# A nanobody against the strand face of archaeal elongation factor 1-beta

A phenylalanine on a strand of archaeal elongation factor 1-beta offers an aromatic surface amid the charged side chains of the binding site. The binder is a nanobody, numbered sequentially rather than by an antibody scheme. All structures and binding outcomes here are computed predictions, not measurements.

Target sequence: MGEVGVRYKIMCDPDSDVSADNIAASINDMTSEVGVVHTVETKPLAFGLMFVEAFCVIEEGDGTVDAFEDAIRAIDGVGEIQVIEIGRLM

Starting nanobody: EVQLVESGGGLVQPGGSLRLSCAASGFTISSALMSWVRQAPGKGLEWIGRIVKGGNIRYNPSLKSLVTISRDNSKNTLYLQMNSLRAEDTATYYCARYDIWGPPLGYIWGQGTTVTVSS

Here is the predicted structure of the unmutated complex.
Amino acid sequence: MGEVGVRYKIMCDPDSDVSADNIAASINDMTSEVGVVHTVETKPLAFGLMFVEAFCVIEEGDGTVDAFEDAIRAIDGVGEIQVIEIGRLM
Amino acid sequence: EVQLVESGGGLVQPGGSLRLSCAASGFTISSALMSWVRQAPGKGLEWIGRIVKGGNIRYNPSLKSLVTISRDNSKNTLYLQMNSLRAEDTATYYCARYDIWGPPLGYIWGQGTTVTVSS
Repeated sequence: MGEVGVRYKIMCDPDSDVSADNIAASINDMTSEVGVVHTVETKPLAFGLMFVEAFCVIEEGDGTVDAFEDAIRAIDGVGEIQVIEIGRLM
Repeated sequence: EVQLVESGGGLVQPGGSLRLSCAASGFTISSALMSWVRQAPGKGLEWIGRIVKGGNIRYNPSLKSLVTISRDNSKNTLYLQMNSLRAEDTATYYCARYDIWGPPLGYIWGQGTTVTVSS
């Protein structure tokens, strides 16, 4: 049984007025049966825009990463989600 | 500079107990993703367990009854308590920090401490 560490880049929905800081707080408070949010930061993107970068530890299994990402997508104001890097914890 | 220094290894009789320590410097252990891993002579790496920033601990199920991970944030130190030791527990034990922000993702290892279980 193993776990994966995933670093996500999470964009603000351009059609929403929810800030990156509010999204980061919501992600930090998120619960999931298949994983935990380890660390969340807001970072500059360009021209005053911000994005959210999160490192998460997710249980390795069929559909667990997809389920975890679906939980992130359900958060108000979340736009595009990209996997920046993924690695096994062992 | 990030450093991890394991200690507490040595010779122990079967059925005995040991507590291993991992002193961390160059970072705050309470904010890190930390793991214990061991390598028996001639074998591959075997993960033991990990502790996340929030304190949640997960163990290798085959070792869960034998080990306990803890940390003392005031001493910036990670611990591995091992009980009911057997010859198959003879290994070099490593603590490791999982680098969550660096490219690439992966562990930064200590030098290890050797545990020998023998009568």

At the start, binder L33, Y98, I100 and L105 surround target F55, while binder R50 and R58 pair with target E3. Each candidate is made from the working design, the best so far, and replaces it only if predicted to be better. All substitutions are in the binder.

## Around target E3, F55 and R7

The first candidate combines L33->I in CDR1 with R50->K in CDR2. L33 rests against target H38, F55 and L89, and R50 forms a salt bridge with target E3. Computed scoring places the pair far below the working design. No reliable pose emerges. Hydrophobicity and charge are both preserved, so exact shape or reach may matter at one or both positions.

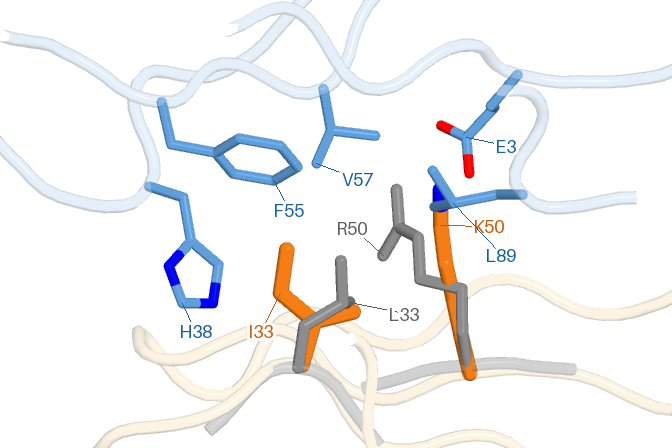
L33->I and R50->K are overlaid on the earlier pose near target E3, H38 and F55, with old side chains gray, new ones orange and target residues blue. These views use one predicted model apiece and draw its polar contacts as dashes; a bond that most other predictions lack is treated as absent in the text.

R50->G removes the same bridging arginine, while L105->N replaces a CDR3 leucine lying against target F55, E85 and I86. The pair is predicted to impair binding severely. The model cannot place this candidate with confidence, and either lost charge or lost hydrophobic contact could be responsible.

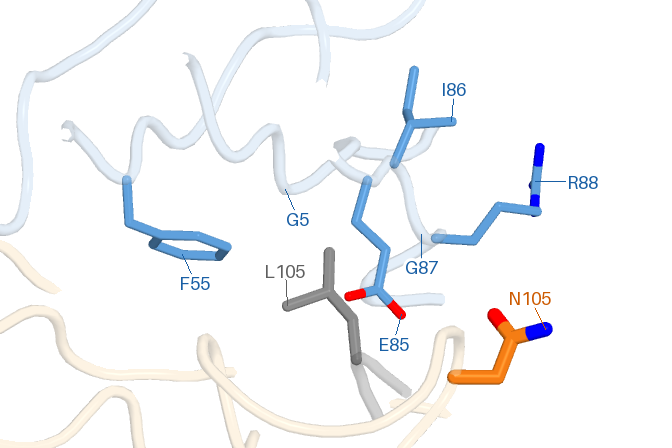
L105->N is overlaid on the earlier pose beside target F55, E85 and I86.

V52->L changes a contact with target H38, and W101->E replaces a ring spanning target R7, T39, E41, E53 and A54. Per the model, affinity probably falls sharply. The pose is uncertain, but glutamate would give up a broad surface and bring negative charge near two target glutamates.

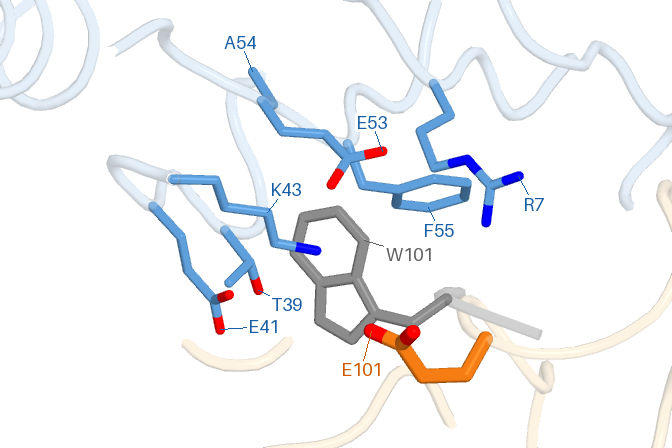
W101->E is overlaid on the earlier pose near target R7, E41 and E53.

## Beside target H38 and T39

S31->V alters a residue that grazes target H38, and I100->L reshapes one seated on target T39 and F55. The predicted effect is a large impairment, with no dependable pose. Position 100 may need isoleucine's particular branching, although the two substitutions cannot be separated.

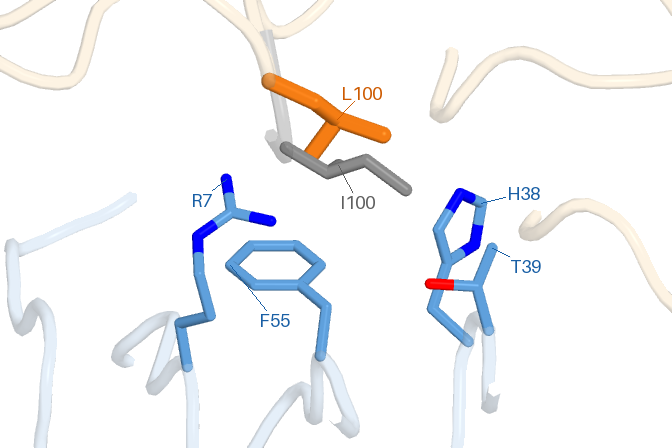
I100->L is shown with target T39 and F55.

A32->L enlarges another marginal neighbor of target H38, while I100->G removes the side chain on target T39 and F55. The model flags this candidate as probably far looser than the working design. Its contacts are unresolved. Glycine could leave a gap and loosen CDR3, or leucine could crowd CDR1.

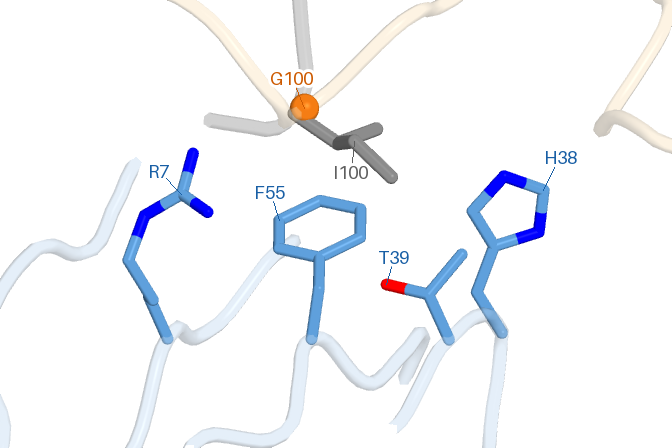
I100->G is shown with target H38, T39 and F55.

V52->H alone replaces the valine against target H38. Computed scoring puts it far below the working design. No convincing pose is found, and the result suggests that a larger, polar ring fits poorly beside the target histidine.

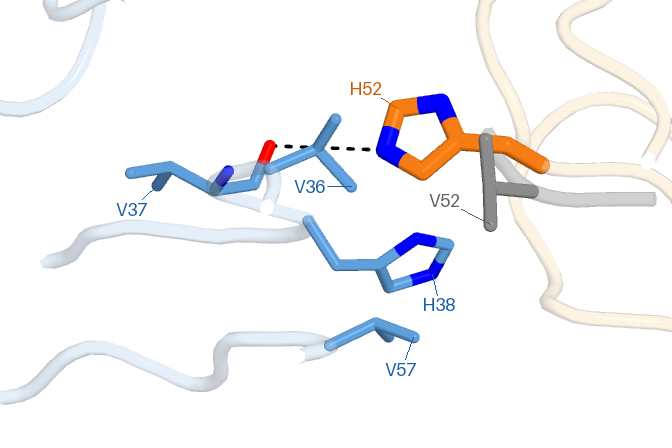
V52->H is shown with target V36 and H38.

## CDR2, CDR3 and the acidic edge

R58->Q replaces an arginine bridging to target E3 and E59, and P103->D changes a proline that skims target R7 and E85. Binding is expected to suffer greatly. The geometry is unsettled, but both substitutions make the binder more negative near target glutamates, a plausible cost.

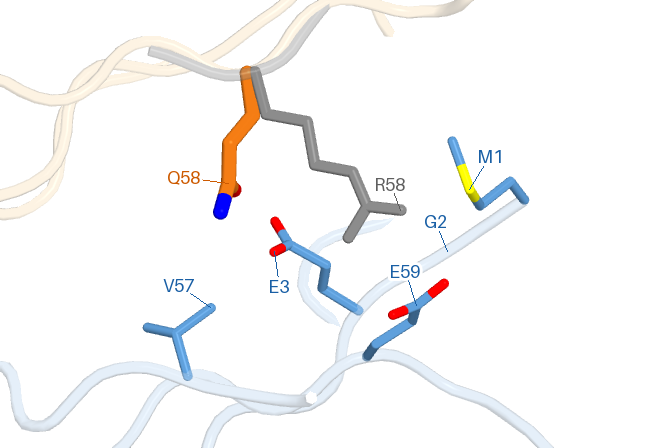
R58->Q is overlaid on the earlier pose near target E3 and E59.

V52->S shrinks the side chain on target H38, while I100->Y enlarges the one on target T39 and F55. Per the model, the pair probably lowers affinity steeply. There is no trustworthy pose. Serine may supply too little nonpolar surface, or tyrosine too much bulk.

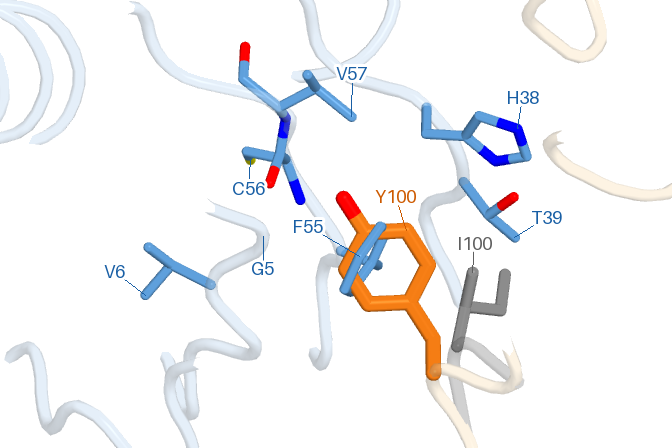
I100->Y is overlaid on the earlier pose among target H38, T39 and F55.

R50->P alone replaces a salt-bridge partner of target E3. The predicted result is a major impairment, and the binder has no clear placement. Proline removes the charge and may also distort the binder's strand.

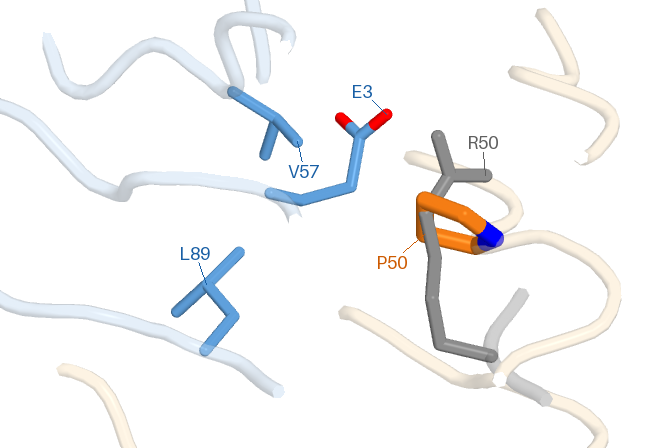
R50->P is shown with target E3, V57 and L89.

## The F55 patch and its margins

Y98->F removes the hydroxyl from a CDR3 ring that contacts target F55, R88 and L89 and hydrogen-bonds to the backbone of target G87. The model flags it as probably tighter, and it enters the working design. F98 keeps target F55 and L89 but loses the bond and the R88 contact. Elsewhere, binder V52 and N56 reach target V36, and a backbone hydrogen bond to target R7 passes from binder W101 to I100. The hydroxyl's bond may not have repaid the cost of burying a polar group.

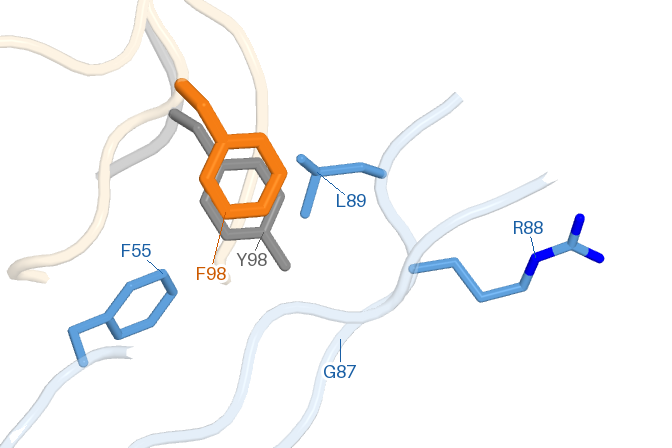
Y98->F is shown with target F55, G87 and L89.

K53->N changes a residue that leans on target H38 and bonds to it through the backbone. With it, L105->F enlarges the side chain on target F55, E85, I86 and G87. Computed scoring places the pair below the working design. N53 adds hydrogen bonds to target H38 and F105 keeps the leucine's partners, so the contacts do not explain the decline.

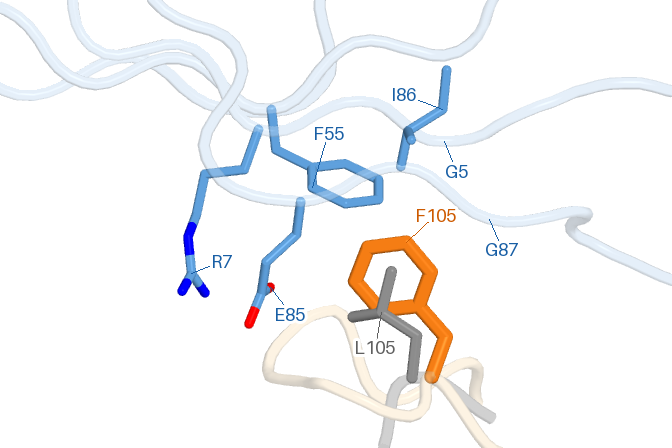
L105->F is shown with target F55, E85, I86 and G87.

R58->H replaces the arginine that touches target M1 and bridges to E3 and E59, while F98->M replaces the ring on target F55 and L89. The pair is predicted to weaken binding greatly, and no pose is secure. Histidine is shorter and mostly neutral, and methionine lacks a flat aromatic face, so either could contribute.

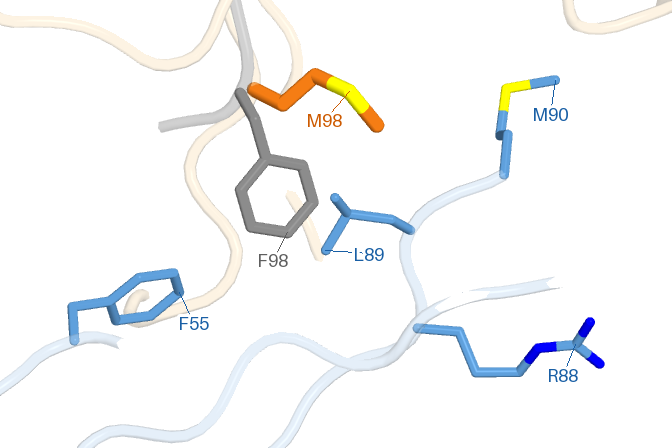
F98->M is overlaid on the earlier pose beside target F55 and L89.

S31->L alters the glancing contact with target H38, and N56->M changes a residue lying against target V36. Per the model, affinity probably drops a long way. Both new side chains keep the same partners. Binder I100 loses contact with target H38 and binder L105 gains a backbone bond to target E85, shifts that hardly account for so large a loss.

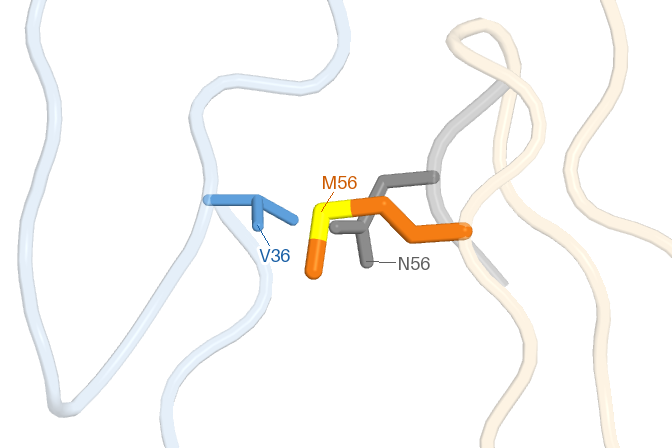
N56->M is shown with target V36.

V52->I extends the valine on target V36 and H38, and L105->F again replaces the leucine on target F55 and E85 through G87. The prediction is a probable improvement, and both are carried forward. I52 retains only target H38. F105 reaches target G5, V6 and R7 as well as F55, E85 and I86, and its backbone bonds to E85. Binder L33 also regains target F55. The broader ring may help, but F105 appeared in the unfavorable pair with N53 too, so it cannot take sole credit.

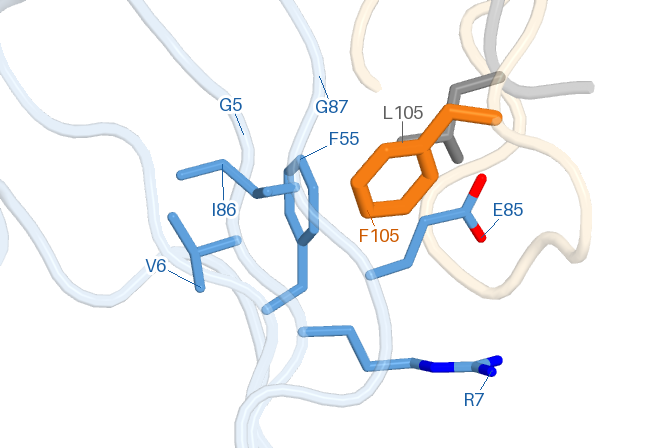
L105->F is shown with target G5, V6, R7, F55 and E85.

## The charged residues R7, E85 and E3 of the target

S31->Y and P103->H replace two peripheral residues, the first brushing target H38 and the second target R7 and E85. The model flags the pair as probably tighter, and both join the working design. Y31 only grazes target H38 and T39, whereas H103 hydrogen-bonds to target E85, and the backbones of binder I100 and G102 gain bonds to target R7. This polar network is a plausible cause, though neither substitution is tested alone.

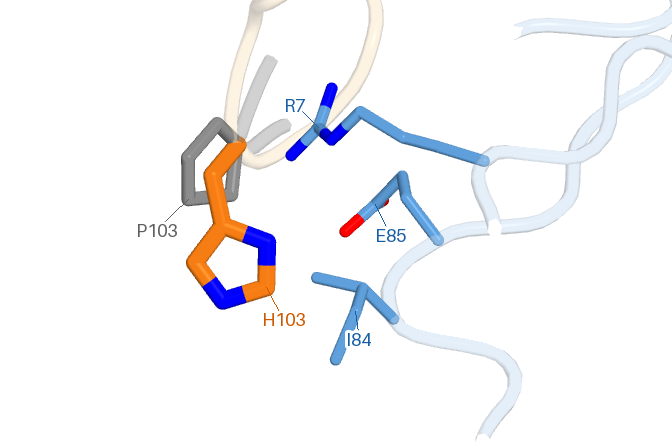
P103->H is shown with target R7, I84 and E85.

F105->R replaces the ring covering target G5, F55, E85, I86 and G87. Computed scoring ranks it far below the working design. R105 forms a salt bridge with target E85 and bonds to the backbone of target G5, but it sits close to the positive target R7, which loses its bond to the backbone of binder W101. Repulsion and reduced nonpolar contact probably outweigh the new bridge.

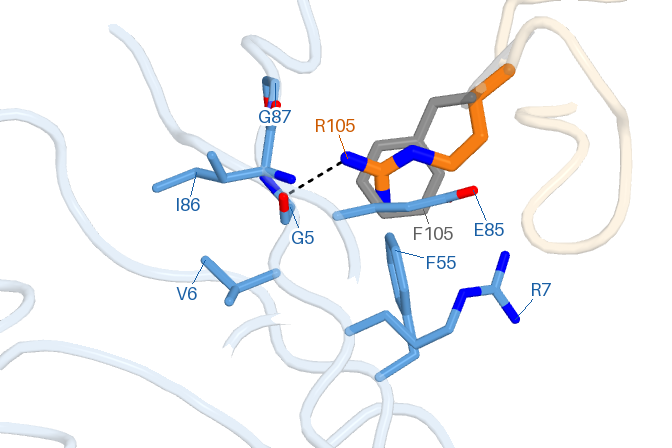
F105->R is shown with target G5, R7, F55 and E85.

R50->A truncates the arginine paired with target E3. It is expected to impair binding severely, and it yields no reliable pose. Alanine is far gentler on a backbone than proline, so the loss points to the arginine side chain itself.

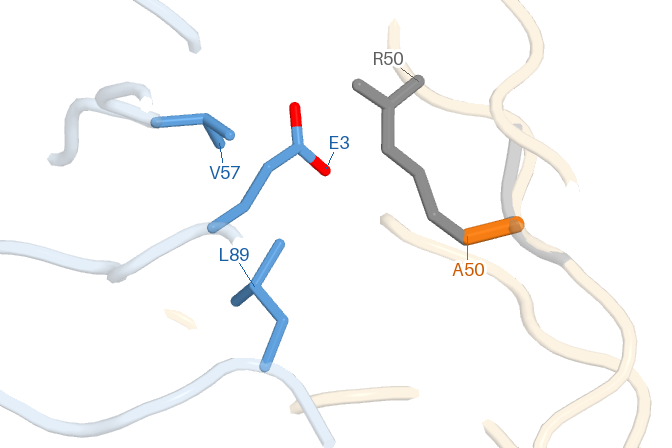
R50->A is overlaid on the earlier pose near target E3.

I100->V shortens the side chain on target T39 and F55, and H103->P restores proline in place of the histidine bonded to target E85. Per the model, the pair probably lowers affinity sharply. V100 keeps only target F55, P103 makes no bond to target E85, and binder positions 100 and 102 lose their backbone bonds to target R7. Weaker anchoring of CDR3 is the likely reason.

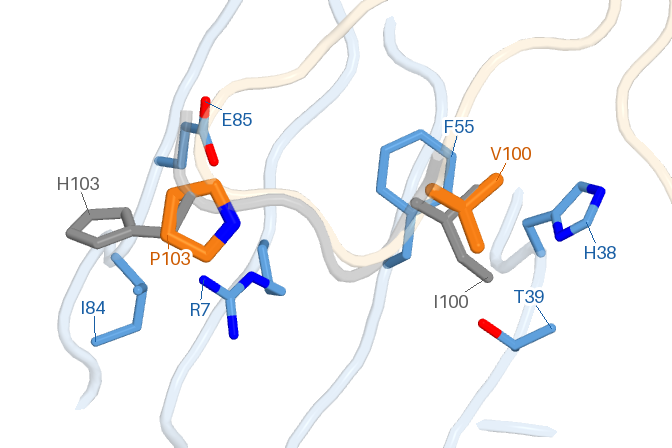
I100->V and H103->P are shown with target R7, T39, F55 and E85.

## The whole interface

The best design carries S31->Y, V52->I, Y98->F, P103->H and L105->F. It is predicted to bind far better than the start, with a confidently modelled interface.

Final nanobody: EVQLVESGGGLVQPGGSLRLSCAASGFTISYALMSWVRQAPGKGLEWIGRIIKGGNIRYNPSLKSLVTISRDNSKNTLYLQMNSLRAEDTATYYCARFDIWGHPFGYIWGQGTTVTVSS

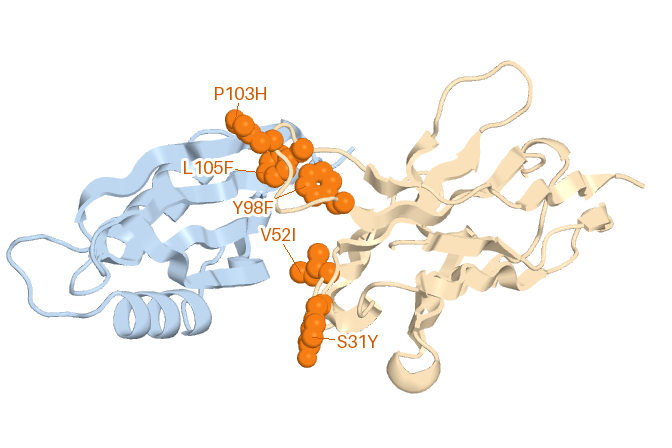
The final complex shows the target in pale blue and the binder in pale orange, with side chains that differ from the start as orange spheres.

The predictions favor a hydrophobic cluster around target F55, built from binder L33, F98, I100 and F105. Phenylalanine is preferred to tyrosine at 98 and to arginine at 105. Every candidate that replaces I100 fares far worse, though each carries a second substitution. Beside target H38, binder position 52 suits valine or isoleucine, with K53 retained next to it.

Around this cluster, the predictions favor arginines facing target E3, most clearly at binder position 50 and, on paired evidence only, at 58. The favored CDR3 lays W101 across target R7, T39, E41 and E53, offers backbone hydrogen bonds from positions 100 to 102 to target R7, and presents H103 to target E85.

They disfavor removing either arginine, placing histidine at 52, or bringing positive charge close to target R7, and they hint against acidic side chains near the target's glutamates. An extra hydrogen bond or salt bridge does not by itself predict a gain, since the side chain must also suit the shape and charge of its surroundings.